Researcher: How does a binder grip a surface whose small nonpolar patch, mostly alanine, valine and isoleucine, is ringed by charged side chains? That is the problem a nanobody faces on this ketohydroxyglutarate aldolase from Azospirillaceae.

Target: MPKITVNVLIADDKMDKFDEVIRACRRAGLQVEQEMPLTGTVTGLIESDVFDSLREIEGVSAVEVSRHIRTPPPIDQIQ

Starting nanobody: QVQLQESGGGLVQAGGSLRLSCAASGSTLSIEVTGWYRQAPGKQRELVAVILRRSTNYADSVKGRFTISRDNAKNTVYLQMDSLRPEDTAVYYCNAFDFGNGGTDYWGQGTQVTVSS

Predicted structure:
């Protein structure tokens, strides 16, 4: 599956564990690109079929997906 | 503290199957993510499969061939590996991420899987 860009929001009551929440996200498959500790957000890449699983991690309050409108892929890449 | 014990590796012909087991002992209540990674000679360790509370995630190279599962009564995570290929040859490591103790990764000792053509 192609990777997509997501923003992961850390819950206010878990801000003291920001690094731990991010490491759990990494083990769940998030490739971290940028950390923004002041806003409690992290941006990264994850496979499009599994990004929802990040919401299962304690300390994650939201996962926002970046979407791109593109021409359809070639037929031989559709699965 | 968590200890992970892997088993089930070995030599198998292409097209064959193996089941890996990872038994966890110790203080496991804070474990959020458990899974399998592998490392072939000269390559970086790569994610194979992980299991969370409700969801699973697989590397694209193993989707449809490998299945991760968990038996909570035995505190054990399994990797069923079917339709094995020579490219699956690697040392397979069990990992558990323990959120509650400051974010600690626990790793098993590794088990060798060798797939002959």
């Amino acid at each position: 599956m192609p990777k997509i860009t997501v923003n992961v929001l850390i819950a206010d009551d878990k801000m003291d564990k920001f690094d731990e929440v991010i490491r759990a996200c990494r083990r769940a498959g998030l490739q971290v690109e940028q950390e923004m500790p002041l806003t409690g957000t992290v941006t990264g890449l994850i496979e499009s079929d599994v990004f929802d699983s990040l919401r299962e991690i304690e300390g994650v309050s939201a996962v926002e997906v970046s979407r791109h409108i593109r021409t359809p892929p070639p037929i031989d890449q559709i699965q | 503290q968590v200890q992970l014990q892997e088993s089930g590796g070995g030599l198998v012909q292409a097209g064959g199957s193996l089941r890996l087991s990872c038994a966890a002992s110790g203080s496991t209540l804070s474990i959020e993510v458990t899974g399998w990674y592998r490392q072939a000679p000269g390559k970086q360790r790569e994610l194979v499969a992980v299991i969370l509370r409700r969801s699973t995630n697989y590397a694209d190279s193993v989707k449809g061939r490998f299945t991760i599962s968990r038996d909570n009564a035995k505190n054990t995570v399994y990797l069923q590996m079917d339709s094995l290929r020579p490219e699956d040859t690697a040392v397979y490591y069990c990992n558990a991420f323990d959120f509650g103790n400051g974010g600690t990764d626990y790793w098993g000792q590794g088990t060798q899987v060798t797939v002959s053509s």

Modeller: Every structure and binding effect here is computed, not measured. Numbering runs sequentially along each chain, with no antibody scheme, and residues are the binder's unless attributed to the target. At the start, CDR3 lies along the target helix carrying Glu20, Arg23, Ala24 and Arg27, CDR2 meets target Ala28 and Glu56, and CDR1 reaches target Glu58. The best design so far serves as the reference.

Researcher: What does F97Y do in CDR3?

Modeller: The modelled interface improves, making this the reference. The ring still rests on target Arg23, Ala24 and Arg27, and the added hydroxyl hydrogen-bonds to the backbone of target Glu20. That anchor probably explains the gain, even though Gly102 loses its backbone bond to target Arg23.

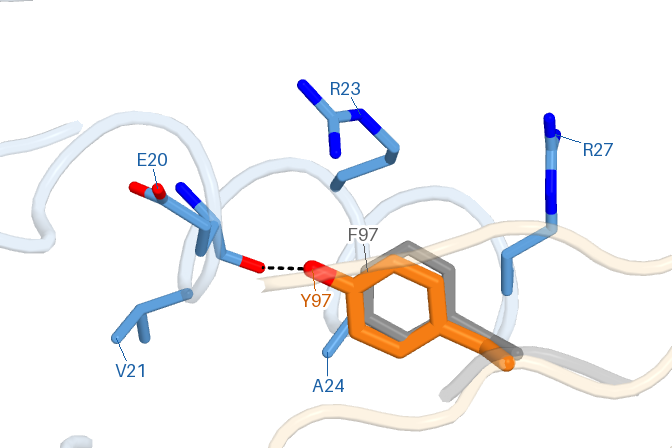
F97Y near target Glu20, Arg23, Ala24 and Arg27, with the old side chain gray, the new one orange and target residues blue. In every panel, a dashed line is a polar contact in that particular model; the description keeps to bonds found in a majority of the models.

Researcher: And V33L in CDR1 with F99L in CDR3?

Modeller: The variant ranks better, and both are kept. The longer Leu33 adds target Ala24 to valine's contact with target Arg27. Leu99 gives up target Lys14 and Lys17 but stays on target Glu20, Val21 and Glu58. The leucines may fit the nonpolar patch more closely, though their contributions cannot be separated.

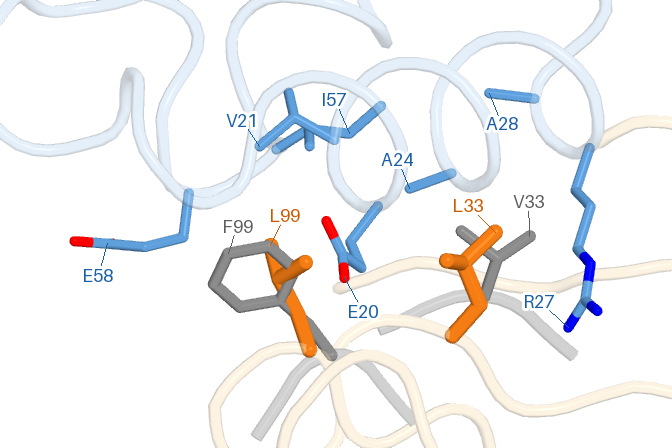
F99L and V33L beside target Val21, Ala24 and Arg27.

Researcher: What about V50R with Y97F?

Modeller: It ranks far worse, with no reliable binding pose. Tyr97's hydroxyl is gone, and an arginine replaces a valine that grazed target Arg27, so charge repulsion may add to the loss.

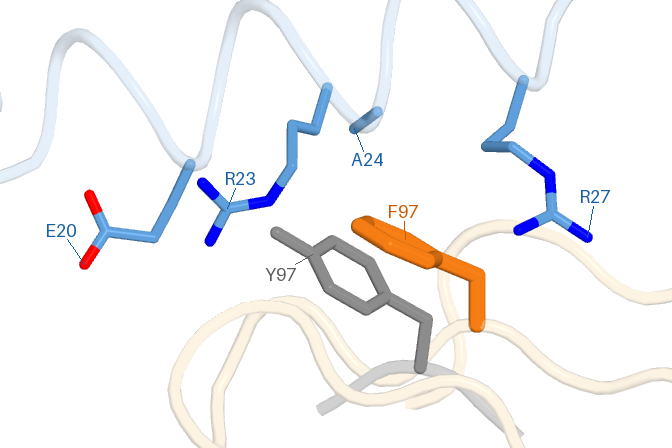
Y97F near target Glu20, Arg23, Ala24 and Arg27.

Researcher: L52M together with N95F?

Modeller: The predicted effect is strongly negative. Met52 holds target Ala28 and touches target Ser53, but loses leucine's packing on target Glu56 and Ile57. Phe95 lies against target Arg27 and cannot hydrogen-bond to it as asparagine did. Either loss could matter.

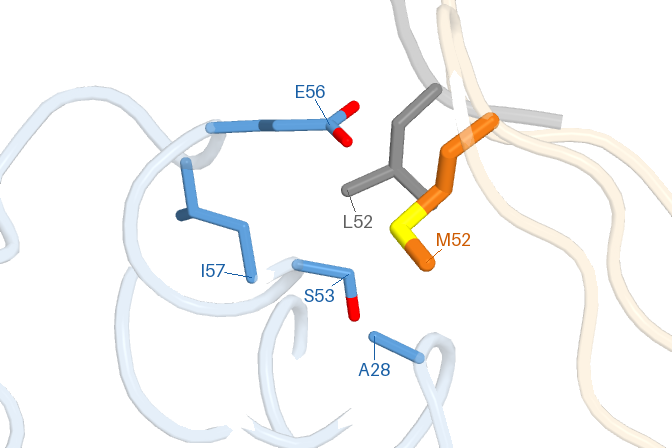
L52M among target Ala28, Ser53, Glu56 and Ile57.

Researcher: How do E32M, G100R and G102Y fare?

Modeller: They are computed to be highly unfavorable, and the pose becomes uncertain. Methionine cannot make Glu32's side-chain bond to the backbone of target Glu58. Arg100 may also bring positive charge toward target Lys17, while Tyr102 adds bulk near target Glu20.

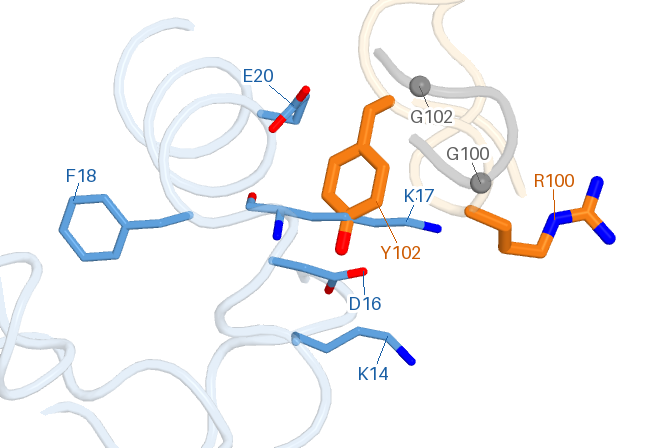
G102Y and G100R, overlaid on the earlier pose, near target Lys17 and Glu20.

Researcher: What happens with E32Q, S55G and N57F?

Modeller: This set is predicted to improve binding and joins the reference. Gln32 keeps the backbone bond to target Glu58 without placing acid beside acid. Gly55 loses serine's side-chain contacts but retains the backbone bond to target Glu56. Phe57 trades a bond to the backbone of target Arg27 for packing across target Ala28 and Gly29. Charge relief and the ring's cover are both plausible contributors.

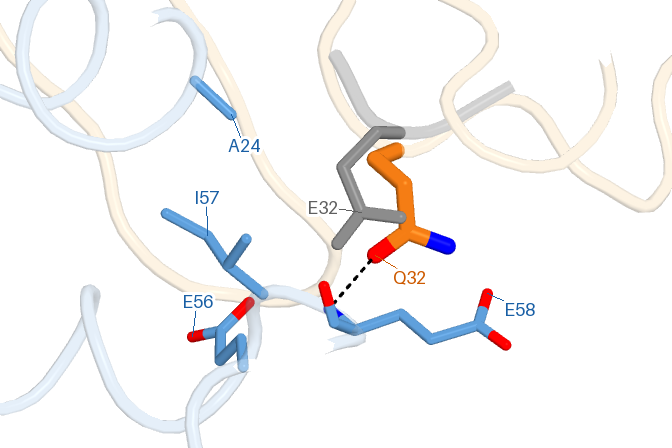
E32Q beside target Glu56, Ile57 and Glu58.

Researcher: T56N, N95A and Y97R?

Modeller: The modelled interface deteriorates sharply, leaving no dependable pose. Thr56 and Asn95 only brush the target in the reference, so I suspect Arg97, which puts a positive charge where tyrosine sat against target Arg23 and Arg27.

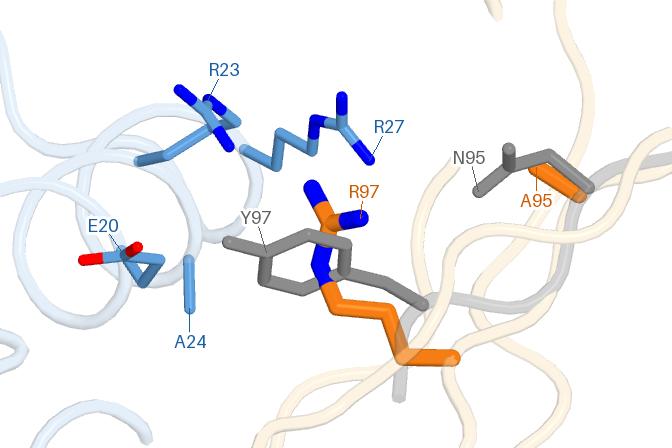
Y97R and N95A, overlaid on the earlier pose, near target Arg23 and Arg27.

Researcher: What comes of S30G, T34M and G102T?

Modeller: The ranking is essentially unchanged, so the reference stands. Positions 30 and 34 make no lasting contact before or after, and Thr102 skims target Glu20 just as glycine did.

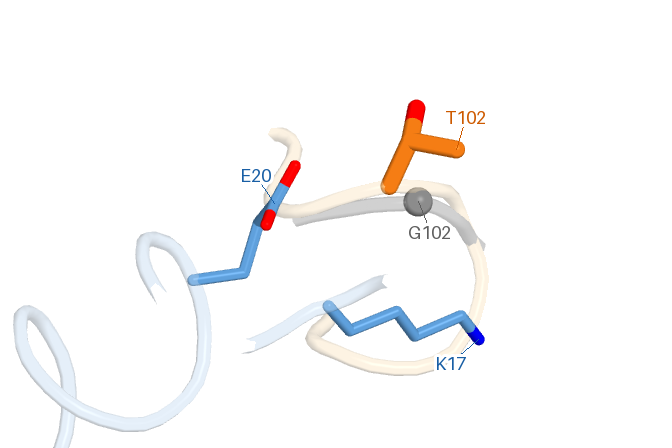
G102T near target Lys17 and Glu20.

Researcher: And L52I, F57Y and L99F?

Modeller: Together they rank far worse. Ile52, branched closer to its backbone, loses target Ala28, and Leu47 comes away from target Arg27. Tyr57 and Phe99 keep their predecessors' partners, so the contacts hardly explain so large a drop.

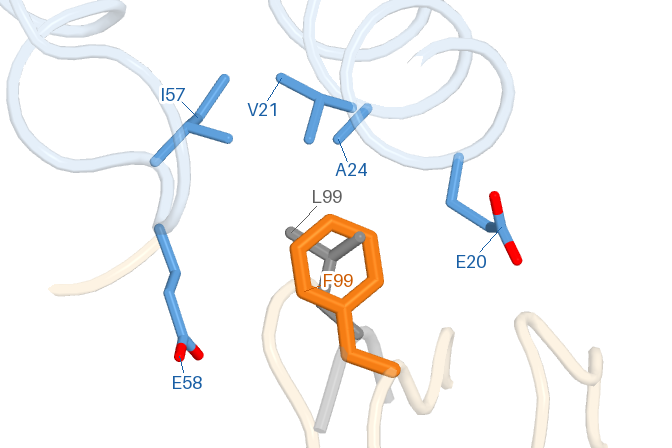
L99F near target Glu20, Val21 and Glu58.

Researcher: What about L33M, L52F and L99I?

Modeller: The predicted effect is negative. Met33 adds target Ala28, Phe52 keeps leucine's partners, and Ile99 leaves target Glu58 for target Lys17 and Ala24. Meanwhile Arg53, Arg54 and Gly55 lose their backbone bonds to target Glu56, perhaps because the larger ring displaces CDR2.

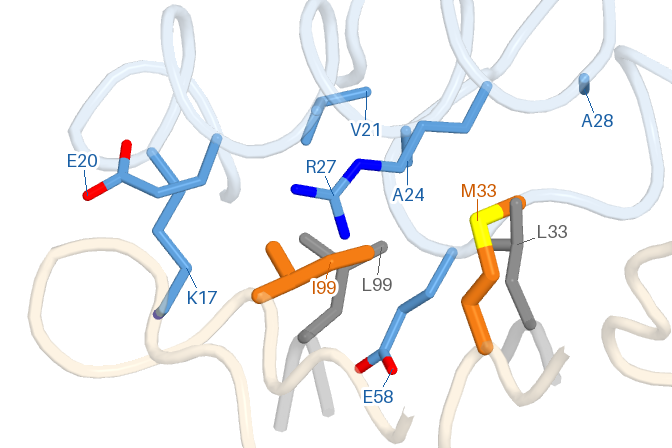
L99I and L33M near target Lys17, Val21, Ala24 and Ala28.

Researcher: How about L29S, S30G and G100E?

Modeller: The combination is computed to be favorable and is carried forward. Glu100 forms a salt bridge with target Lys17, where glycine had no stable contact. That is the likeliest cause, although positions 29 and 30, which stay off the target, could act indirectly. Gln32 also gains a hydrogen bond to the side chain of target Glu58.

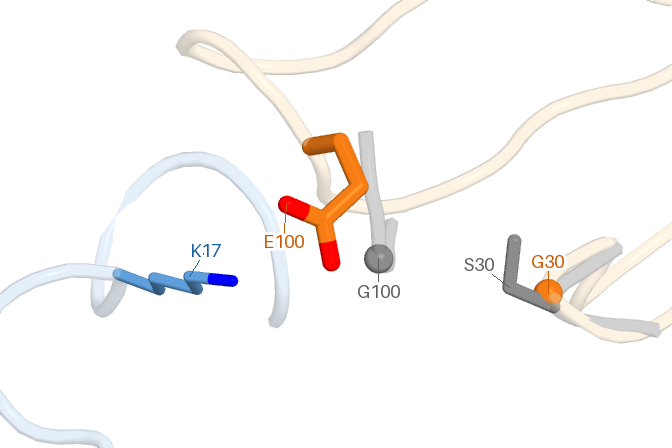
G100E and S30G with target Lys17, the old binder overlaid on the new pose.

Researcher: Y97L with G102N?

Modeller: The pair is predicted to impair binding. Leu97 still touches target Ala24 and Arg27 but lacks tyrosine's hydrogen bonds to target Glu20 and Arg23. Asn102 drops glycine's backbone bond to that arginine. Nonpolar packing seems a poor substitute for these links.

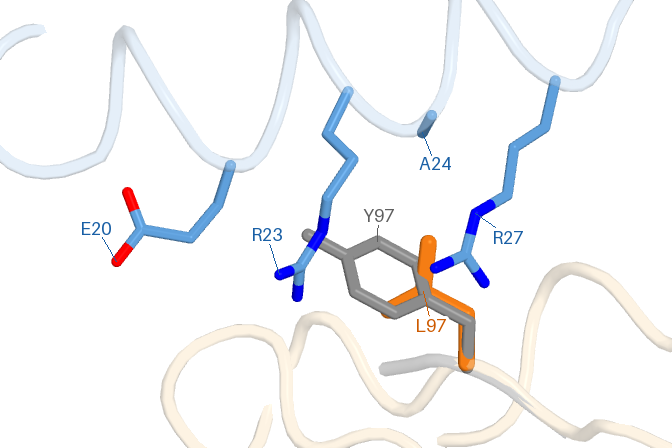
Y97L against target Glu20, Arg23, Ala24 and Arg27.

Researcher: What do V50I, R54T and F57L do?

Modeller: The modelled interface deteriorates. Ile50 remains at the fringe of target Arg27, and Thr54 adds a side-chain bond to target Glu56. However, Leu57 reaches target Ala28 without covering target Gly29, suggesting that a flat ring suits this spot.

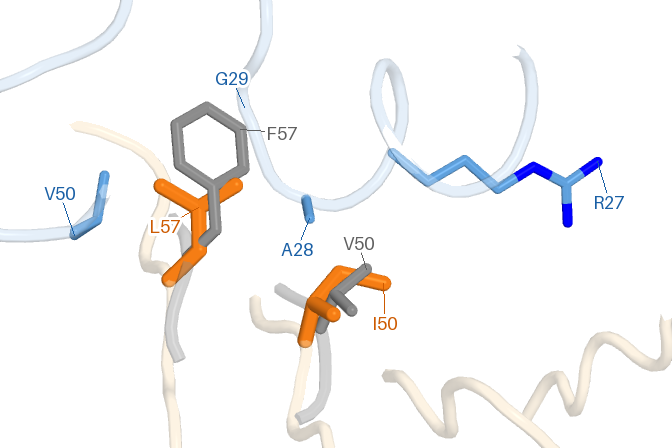
F57L and V50I near target Arg27, Ala28 and Gly29.

Researcher: And V50P, G55P and L99I?

Modeller: That variant ranks worse. Pro50 settles against target Arg27, but Pro55, having no backbone NH, loses glycine's bond to target Glu56. Leu52 slips off target Ala28 and Glu56, and Ile99 shifts from target Glu58 toward target Lys14 and Lys17. The prolines may reshape CDR2.

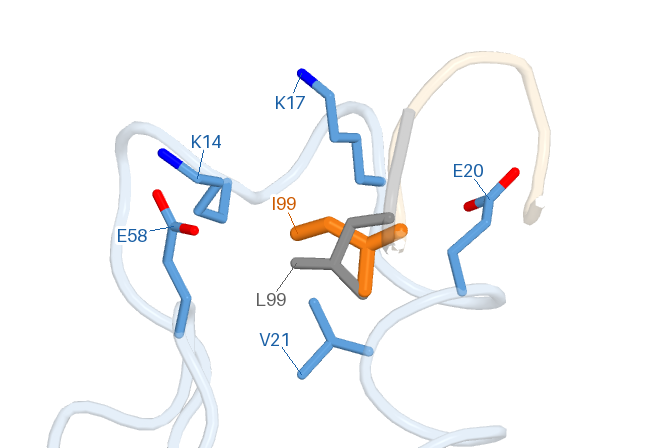
L99I near target Lys14, Lys17, Val21 and Glu58.

Researcher: L33M, R53S and R54E?

Modeller: These are predicted to impair binding severely, and no trustworthy pose emerges. Both arginines bonded to target Glu56 through their backbones, but Glu54 would put a negative charge beside that acid. Met33 also alters the side chain covering target Ala24 and Ala28, so the cause is uncertain.

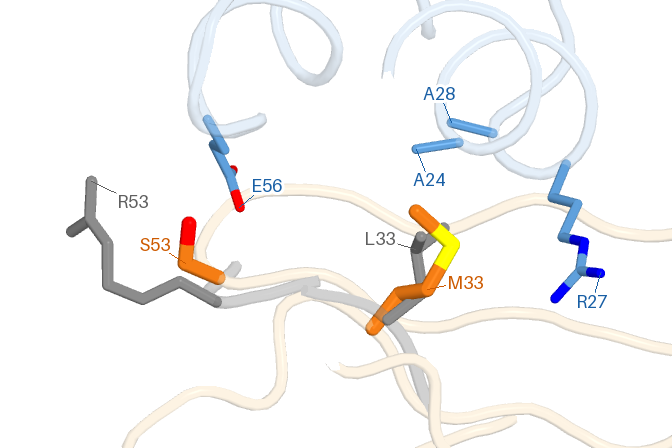
L33M and R53S, overlaid on the earlier pose, near target Ala24, Ala28 and Glu56.

Researcher: What about L33F, V50I and L99Q?

Modeller: The ranking falls far below the reference, again without a credible pose. Position 50 was marginal to the interface. More probably, Phe33 crowds target Ala24 and Ala28, or polar Gln99 sits poorly on target Val21.

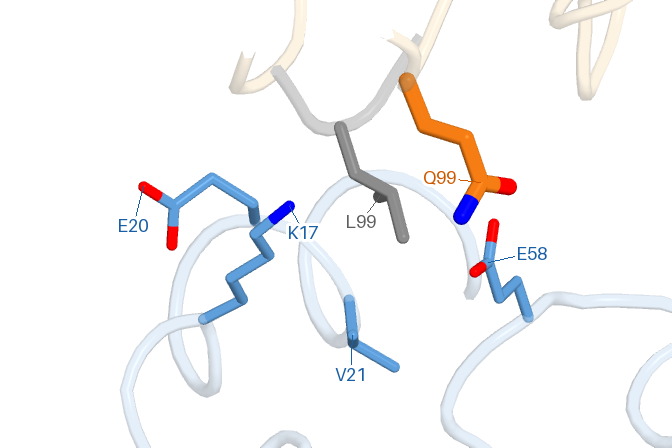
L99Q, overlaid on the earlier pose, near target Glu20, Val21 and Glu58.

Researcher: How do Q32D, F57N and Y97F turn out?

Modeller: They are computed to be unfavorable. Asp32 exchanges glutamine's hydrogen bonds for a like charge near target Glu58. Asn57 regains the backbone bond to target Arg27 but uncovers target Gly29. Phe97 keeps its packing without the hydroxyl's bonds. Each could contribute.

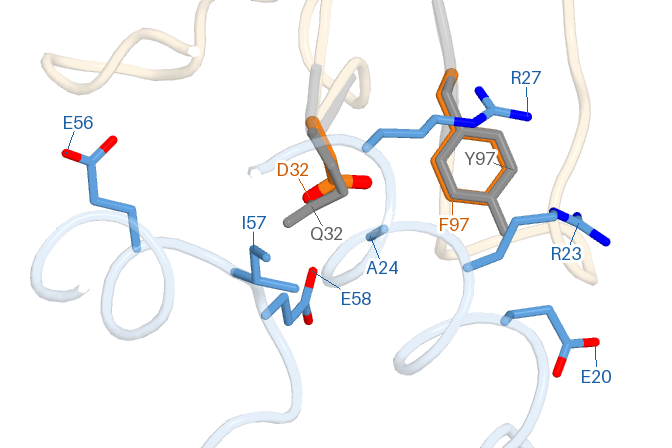
Y97F and Q32D near target Glu20, Arg23 and Glu58.

Researcher: L52M, R53K and F57E?

Modeller: The predicted effect is heavily negative. Met52 and Lys53 preserve the earlier contacts. Glu57 still lies on target Ala28 and Gly29, but brings a carboxylate onto that nonpolar spot and close to target Glu47, which may account for the drop.

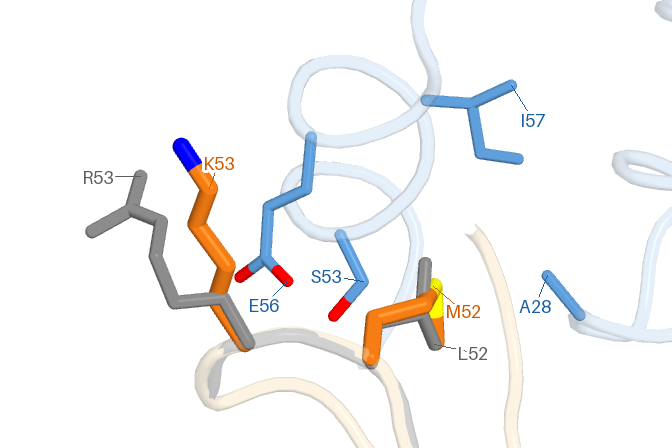
L52M and R53K near target Ala28, Glu56 and Ile57.

Researcher: And G103I alone?

Modeller: It ranks worse. Gly103 lightly touched target Glu20 and Arg23, whereas isoleucine makes no lasting contact. Glu100 also ends up near target Glu58, a like charge. The loop may need glycine's flexibility, though the contacts do not settle that.

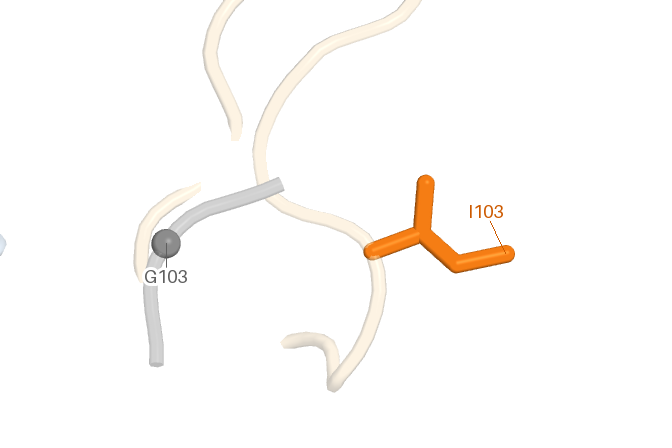
G103I, with the old binder overlaid on the new pose.

Researcher: Which design is best overall?

Modeller: The one carrying L29S, S30G, E32Q, V33L, S55G, N57F, F97Y, F99L and G100E. It ranks far better than the start, and its interface is predicted with confidence.

Final nanobody: QVQLQESGGGLVQAGGSLRLSCAASGSTSGIQLTGWYRQAPGKQRELVAVILRRGTFYADSVKGRFTISRDNAKNTVYLQMDSLRPEDTAVYYCNAYDLENGGTDYWGQGTQVTVSS

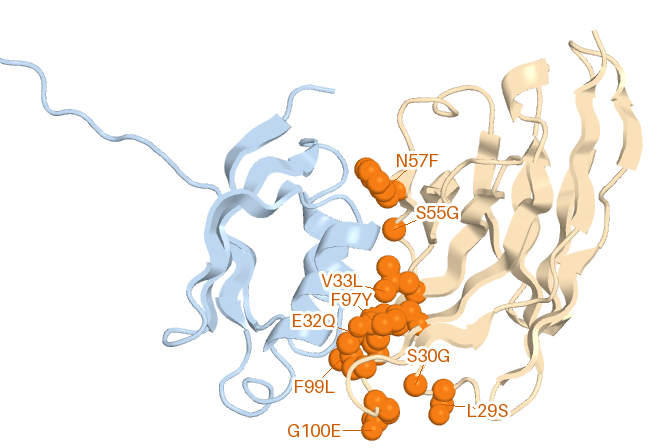
The final complex, with the target pale blue, the binder pale orange and side chains that differ from the start as orange spheres.

Researcher: So what does this target want from a binder?

Modeller: The predictions favor a nonpolar center with well-matched polar edges. Tyr97 has the most direct support, packing on the helix while bonding to target Glu20 and Arg23. Leucines at 33, 52 and 99 and a flat ring at 57 cover the patch from target Val21 to Gly29, along with target Ile57, though those preferences rest on combined mutations.

Around the rim, the predictions favor neutral Gln32 at target Glu58, Glu100 at target Lys17, and the backbone of positions 53 to 55 at target Glu56. Tyr37 and Asp105 attend to target Arg27, and Lys63 to target Glu47. They argue against positive charge at 50 or 97, acids at 32, 54 or 57, larger rings in place of the leucines, proline in CDR2, and isoleucine in place of Gly103.